The binder covers a mostly helical surface of a bacterial metal/formaldehyde-sensitive transcriptional repressor, where methionine, isoleucine, leucine and valine side chains lie among arginines and glutamates, with short loops adjoining. The starting design is a 69-residue minibinder that meets this surface mainly through its first and third helices and two strands.

Target sequence: MAHTIHSKKQLLTRVRRIKGQAEALERALDDEKECSAVLQQIAAIRGAINGLMSEVMEGYIREHLSPDVPEQQRNEDLEKLVSVIRSYLK

Starting binder: SGFRIPSDDFFRLLDEFEEELEEDGESEESMRRFRDAKRRIERGSGDFISESDVRAMIRLFFSLLSQRQ

The two are predicted to dock like this:
């Protein structure tokens, strides 16, 4: 997936945040924190993953579904995206 | 500057988003919001969809998923 330098930096920043959130969740479980706090942390990680997926999807559409891409290739890449969306939601 | 995507390709993608929201069991209100937004873009679009409209629809899709019951 081709991206500008800023797009790559933005994606890696989101990944690093998710890593930090996962580490904090690990500590909360190890410390036996209250269930409500753990549930809130899990919900936050889910939201961060959705944000990451949204940004990656924008980049995919920009690169693979541009009118400069031949129609047959666009169709194949659209089907790949659809397959990923279906897997993501299951 | 933005990019543009052929309208036919984007509406195929939006139809898949709609199907996935229905299968996920989203509320009638959420489905109505998505369908209304899709219709507004369809009525306002020519042969291509703008980057801002693409971003808006993607963000709407993931927003509605986060509101699952």
């Amino acid at each position: 997936m081709a991206h500008t330098i800023h797009s790559k930096k933005q994606l890696l920043t989101r990944v690093r945040r998710i890593k930090g959130q996962a580490e904090a969740l690990e500590r909360a479980l190890d410390d036996e924190k209250e269930c409500s706090a753990v549930l809130q942390q899990i919900a936050a990680i889910r939201g961060a993953i959705n944000g990451l997926m949204s940004e990656v999807m924008e980049g995919y559409i920009r690169e693979h579904l541009s009118p400069d891409v031949p129609e047959q290739q666009r169709n194949e890449d659209l089907e790949k995206l659809v397959s990923v969306i279906r897997s993501y939601l299951k | 500057s933005g990019f543009r995507i052929p309208s036919d390709d984007f509406f195929r993608l939006l139809d898949e988003f709609e199907e996935e929201l229905e299968e996920d069991g989203e509320s009638e209100e959420s489905m109505r919001r998505f369908r209304d937004a899709k219709r507004r873009i369809e009525r306002g679009s020519g042969d291509f969809i703008s980057e801002s409209d693409v971003r808006a629809m993607i963000r709407l899709f993931f927003s509605l998923l986060s509101q699952r019951q």

Structures and binding changes alike come from computed predictions, not measurements. Every substitution is in the binder, and each variant is compared with the parent sequence, the best design up to that point.

D9G removes the side chain of Asp9, in the first helix, which forms a salt bridge with target Arg74. Modelled against the target, the variant shows a loss in affinity. Gly9 only grazes target Leu78, and binder Arg12 and Leu13 lose contacts too. The missing bridge and a more flexible helix may both contribute.

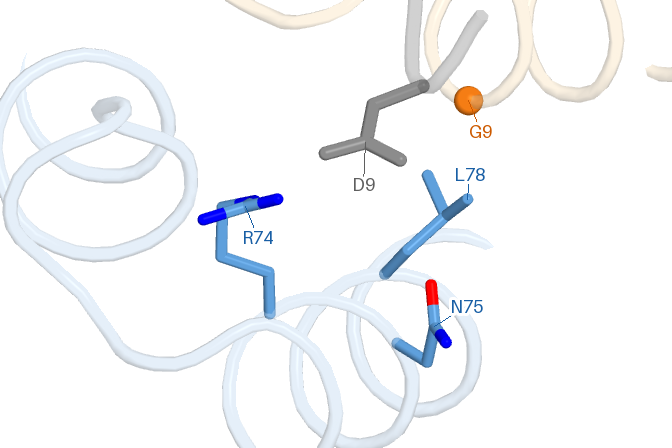
D9G beside target Arg74, Asn75 and Leu78, with the old side chain gray, the new residue orange and the target's residues blue. Dashes in these pictures mark polar contacts in a single prediction; only those that persist from model to model count as bonds in the text.

Asp24, also in the first helix, has no stable contact with the target. Introduce D24N and what you get is a predicted improvement in binding. Asn24 sheds a negative charge but finds no lasting partner either, so the contacts do not explain the gain. D24N enters the parent sequence.

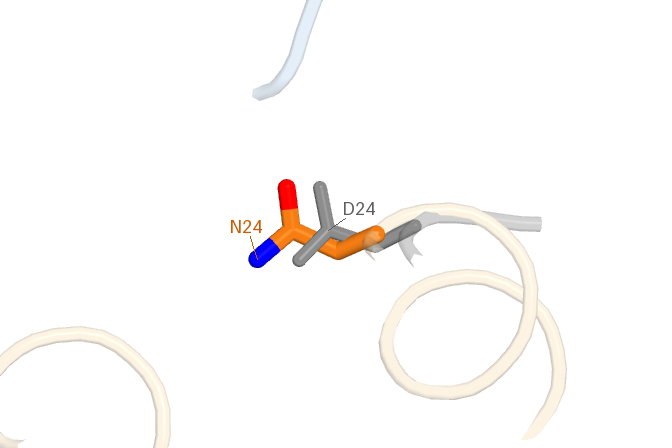
D24N, with no target residue near enough to be drawn.

R4V+E20N+R39A changes Arg4, which brushes target Ser66 and Pro67; Glu20, which rests against target Arg86 and Leu89; and Arg39, off the interface in the second helix. The prediction flags it as probably tighter than the parent sequence. Val4 settles onto target Pro67, Asn20 hydrogen-bonds to the backbone of target Ile85 and Tyr88, and Ala39 stays out of contact. An amide plausibly suits the backbone exposed where a target helix ends, but no substitution can take the credit alone. All three are carried forward.

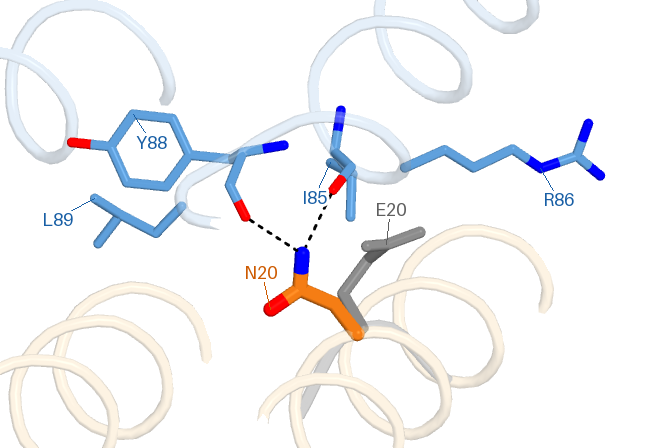
E20N with target Ile85, Arg86, Tyr88 and Leu89.

E16M+N20Y+F48V replaces that asparagine, along with Glu16, which touches target Val82 and Ile85 and pairs with Arg86, and Phe48, which lies on target Pro67. In terms of predicted binding, it is a step backward. Met16 keeps the same neighbours without the salt bridge, Tyr20 moves its hydrogen bonding to the backbone of target Leu89, and Val48 scarcely reaches the proline. The altered backbone bonding or the thinner cover on the proline could be responsible.

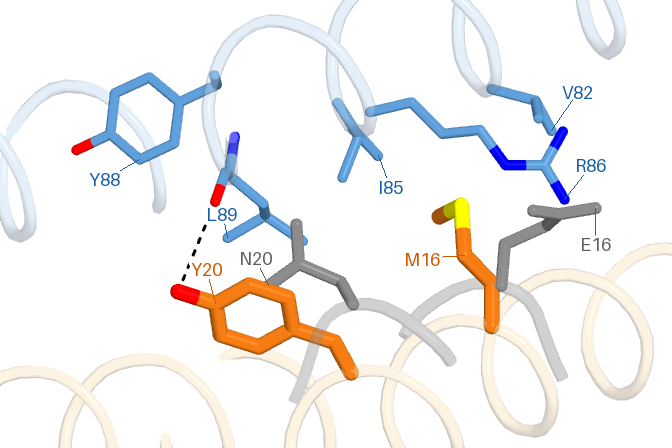
E16M and N20Y with target Val82, Ile85, Arg86, Tyr88 and Leu89.

F3Y adds a hydroxyl to Phe3, a loop residue leaning on target Ile61 and Arg62. Modelled against the target, it gives essentially no change in affinity. Tyr3 keeps only the arginine contact, and its hydroxyl appears to add nothing. The parent sequence retains Phe3.

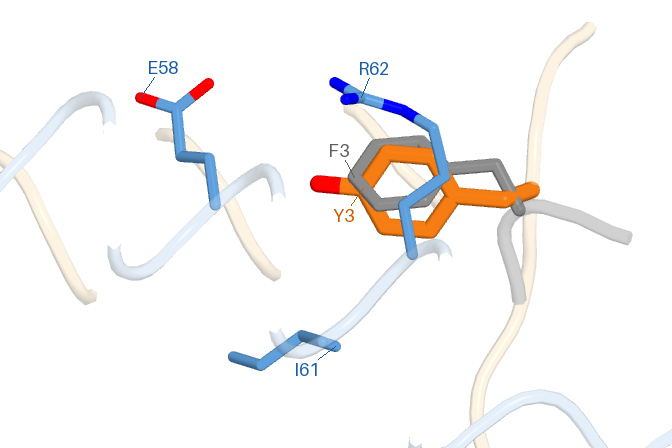
F3Y with target Glu58, Ile61 and Arg62.

D9Y puts an aromatic ring in place of Asp9, which now touches target Leu78 as well as bridging to Arg74. Introduce it and predicted binding declines steeply. The binder can no longer be placed reliably, so there are no new contacts to interpret. Lost charge pairing and an awkward fit for the ring are possible causes.

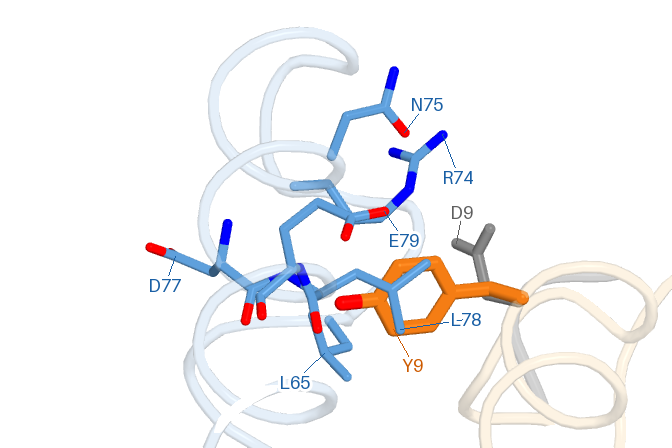
D9Y laid onto the parent's pose, with target Leu65, Arg74, Asn75, Asp77, Leu78 and Glu79.

I5M+R12Q+F48D alters both strands and the first helix. Ile5 sits against target Ile61 and Leu65, Arg12 pairs with target Glu79 and touches Val82, and Phe48 covers target Pro67. This variant is flagged as probably far looser in the prediction. The binder shifts: Met5 meets target Leu78, Gln12 just reaches target Arg86, and Asp48 has no regular partner. Binder Phe3 and Val4 lose their contacts as well. Giving up a salt bridge while placing a charge by the proline likely unsettles the pose, though the effects cannot be separated.

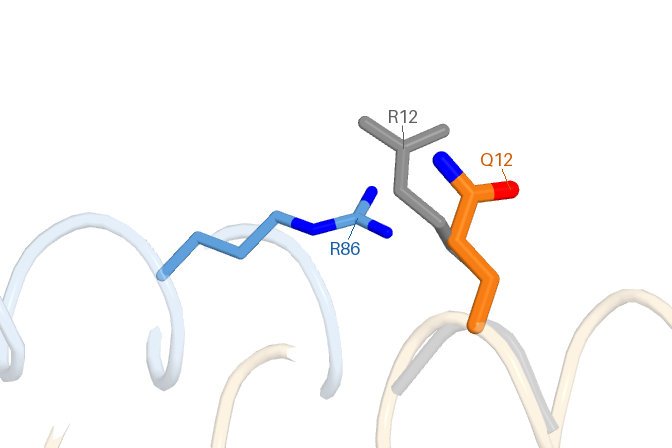
R12Q near target Arg86, with the parent binder laid onto the new pose.

E23Q+I58V+F62D changes Glu23, the salt-bridge partner of target Lys90, and two third-helix residues. Ile58 contacts target Ser54, Met57 and Glu58, while Phe62 spreads across target Asn50, Met53, Ser54, Met57 and Tyr88. In computed binding, this is a large step backward, and no dependable pose emerges. A carboxylate replacing a ring among methionines is the chief suspect, but the other substitutions may share the blame.

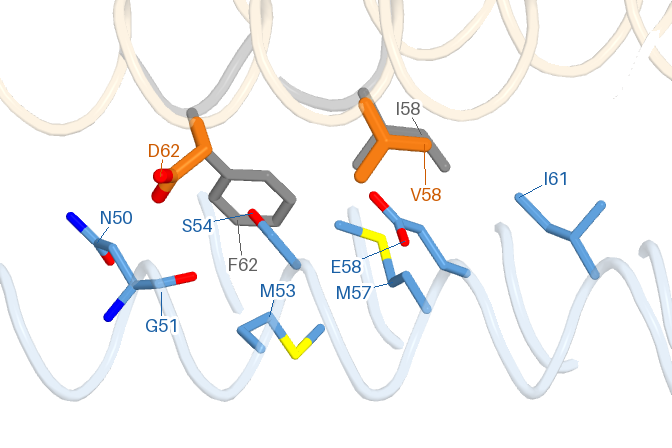
F62D and I58V with target Asn50, Met53, Ser54, Met57, Glu58 and Ile61.

D9W exchanges Asp9, with its contacts to target Arg74 and Leu78, for the largest side chain. Against the target, the computed result is a loss in affinity. Trp9 does lie against target Arg74, Asn75 and Leu78, but the salt bridge is gone and binder Ile5 and Pro6 lose contacts. The ring seems to fit at the first strand's expense. Since tyrosine fares worse, size alone does not explain this position.

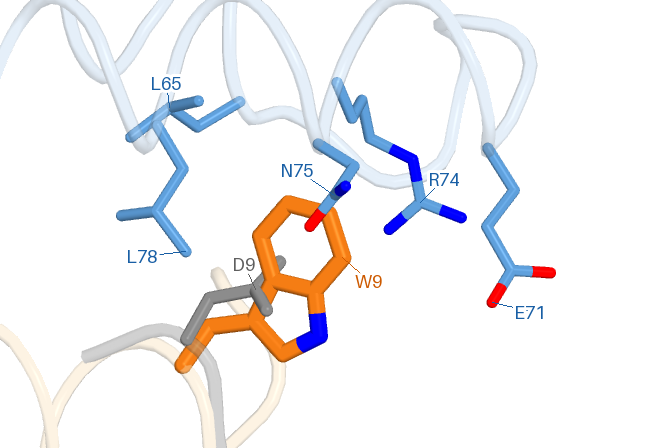
D9W with target Leu65, Glu71, Arg74, Asn75 and Leu78.

D9I+Q67W replaces the same bridging aspartate together with Gln67, a third-helix residue without a stable target contact. Introduce the pair and you get no real shift in predicted binding. Ile9 nestles against target Leu65, Arg74 and Leu78, and Trp67 reaches target Arg46. New nonpolar contact at either position may offset the lost bridge. Neither substitution is kept.

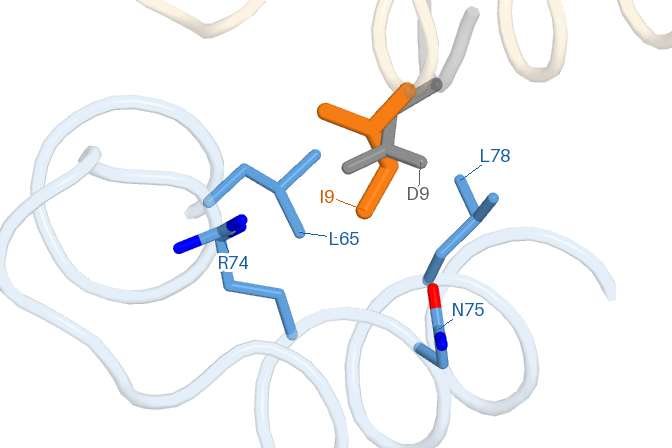
D9I with target Leu65, Arg74, Asn75 and Leu78.

E16Y+F62P+S66A changes Glu16, paired with target Arg86; Phe62, on the patch around target Met53 and Met57; and Ser66, which skims target Arg46 and Asn50. The prediction marks it as probably much looser than the parent sequence, with no trustworthy arrangement of the complex. Proline removes the aromatic contact and may distort the third helix, a likely explanation that this combination cannot isolate.

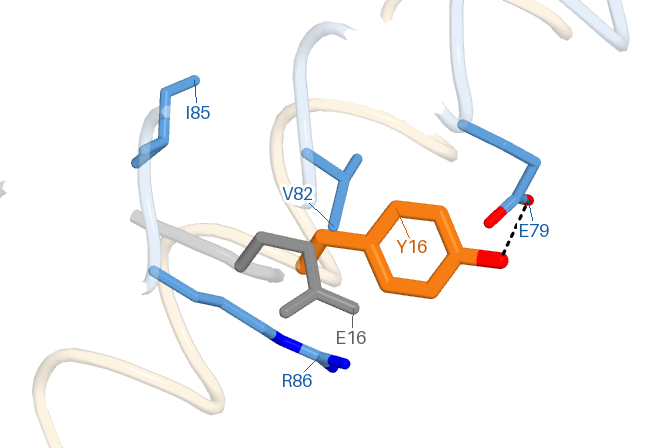
E16Y with target Glu79, Val82, Ile85 and Arg86.

I58T puts a smaller, more polar residue where Ile58 meets target Ser54, Met57 and Glu58. In terms of predicted binding, it is neither a gain nor a loss. Thr58 still touches the methionine and glutamate, suggesting that its branched shape preserves enough of the fit. Ile58 stays.

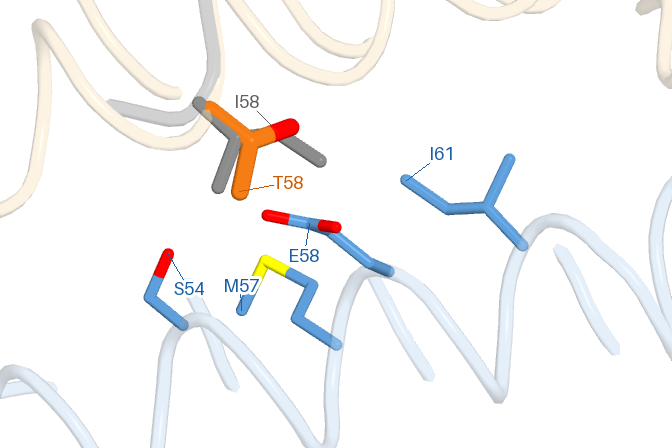
I58T with target Ser54, Met57, Glu58 and Ile61.

D9A+N20H+S66A replaces Asp9, bridged to target Arg74; Asn20, bonded to the backbone of target Ile85 and Tyr88; and Ser66, in glancing contact with target Arg46 and Asn50. Modelled against the target, it loses affinity. Ala9 hardly reaches target Leu78, His20 bonds to the backbone of target Leu89, and Ala66 has no lasting contact. The first two changes echo Gly9 and Tyr20, so either could account for the decline.

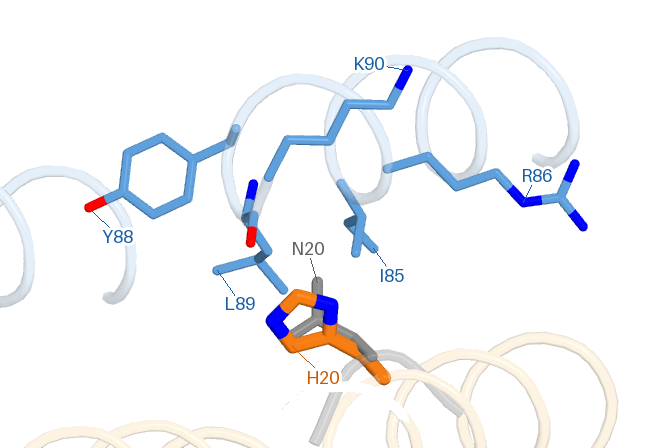
N20H with target Ile85, Arg86, Tyr88, Leu89 and Lys90.

R12E+E23M+N24E rearranges charges along the first helix, where Arg12 pairs with target Glu79, Glu23 pairs with target Lys90, and Asn24 lightly touches the target's last three residues. Introduce these and the result is a sharp decline in expected binding. Glu12 contacts target Leu78 and Val82 but sits near the like-charged Glu79, Met23 disengages, and Glu24 rests on target Leu89. Losing both bridges and adding repulsion probably outweighs that packing. Position 24 also regains the charge that D24N removed.

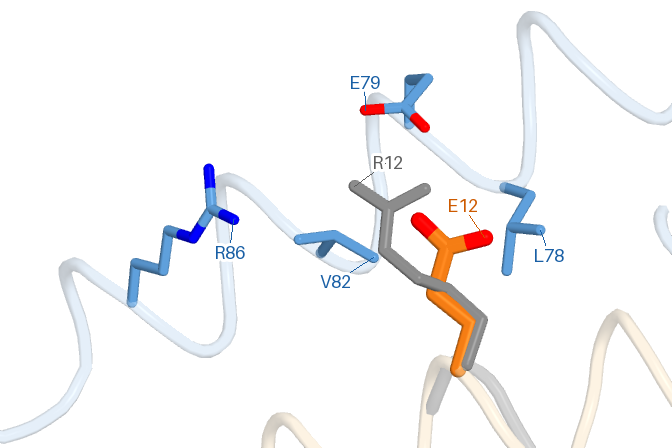
R12E with target Leu78, Glu79, Val82 and Arg86.

R12G alone strips away the side chain that pairs with target Glu79 and lies against Val82. It is flagged as probably far looser in the model. Gly12 has only a marginal contact with target Arg86, and binder Phe3, Pro6 and Leu13 each lose contact with a target partner. This isolates position 12 as important, though glycine may weaken the helix as well as remove the bridge.

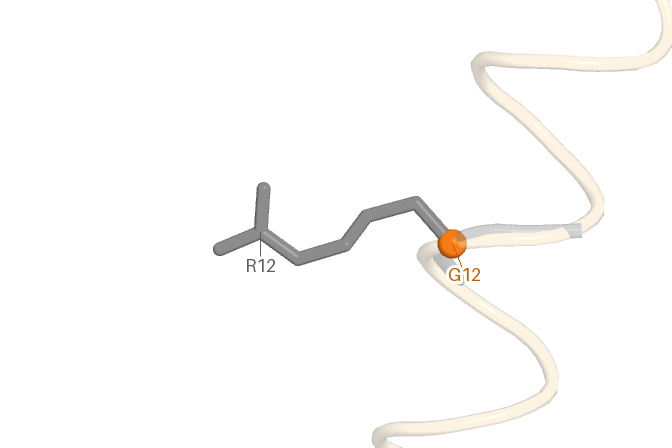
R12G with the parent binder laid onto the new pose and no target residue close enough to draw.

I5V+E16A shortens Ile5, which lies against target Ile61 and Leu65, and Glu16, which touches target Val82 and Ile85 and bridges to Arg86. In terms of predicted binding, it is an improvement over the parent sequence. Val5 only brushes its former partners, while Ala16 keeps the valine and isoleucine contacts. Binder Glu19 takes over the bridge to target Arg86, and binder Arg12 gains contact with target Leu78. A small, helix-favoring residue may suit this nonpolar spot when a neighbour supplies the charge, but neither substitution is tested alone. Both are kept.

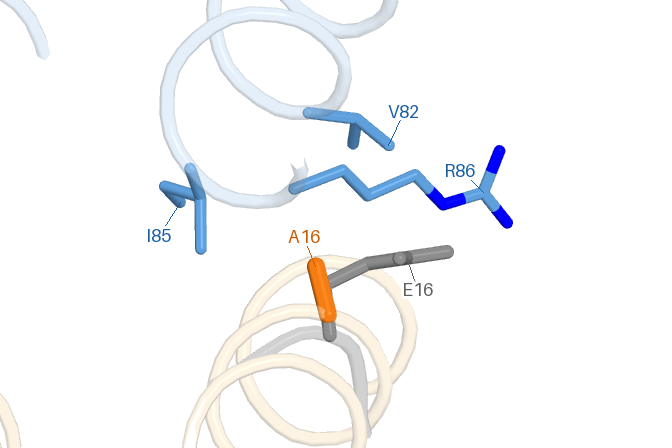
E16A with target Val82, Ile85 and Arg86.

The best design overall carries R4V+I5V+E16A+E20N+D24N+R39A. It is predicted to bind far better than the starting design, with a confidently modelled interface.

Final binder: SGFVVPSDDFFRLLDAFEENLEENGESEESMRRFRDAKARIERGSGDFISESDVRAMIRLFFSLLSQRQ

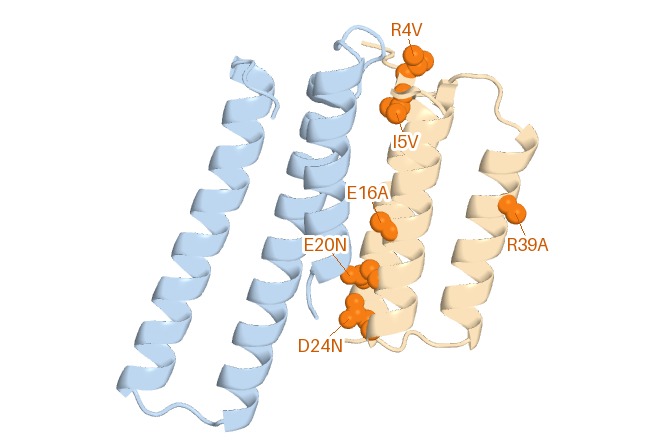
The whole final complex, with the target pale blue, the binder pale orange and the side chains that differ from the start as orange spheres.

For this target, the predictions favor a nonpolar center bordered by complementary charges. Binder Leu13, Phe17, Val54, Ile58 and Phe62 cover the patch around target Met57 and Ile61, while binder Val4, Pro6 and Phe48 gather on target Pro67. Position 58 tolerates threonine. Keeping aromatic rings at 48 and 62 looks prudent, although that evidence comes from combined substitutions, and positions 13, 17 and 54 are untested.

Around this center, the clearest preferences are for binder Arg12 facing target Glu79 and binder Asp9 facing target Arg74. Isoleucine at 9 breaks even, but is seen only alongside Trp67. Binder glutamates at 19, 23 and 51 meet target Arg86, Lys90 and Arg62, respectively. The predictions also favor a neutral asparagine at 24 and, within the combinations tried, a small alanine at 16 and an asparagine at 20 that bonds to the target's backbone. They argue against glycine at 9 or 12 and large aromatics at 9, and, less directly, against rings at 20, acids at 12, 48 or 62, and proline at 62.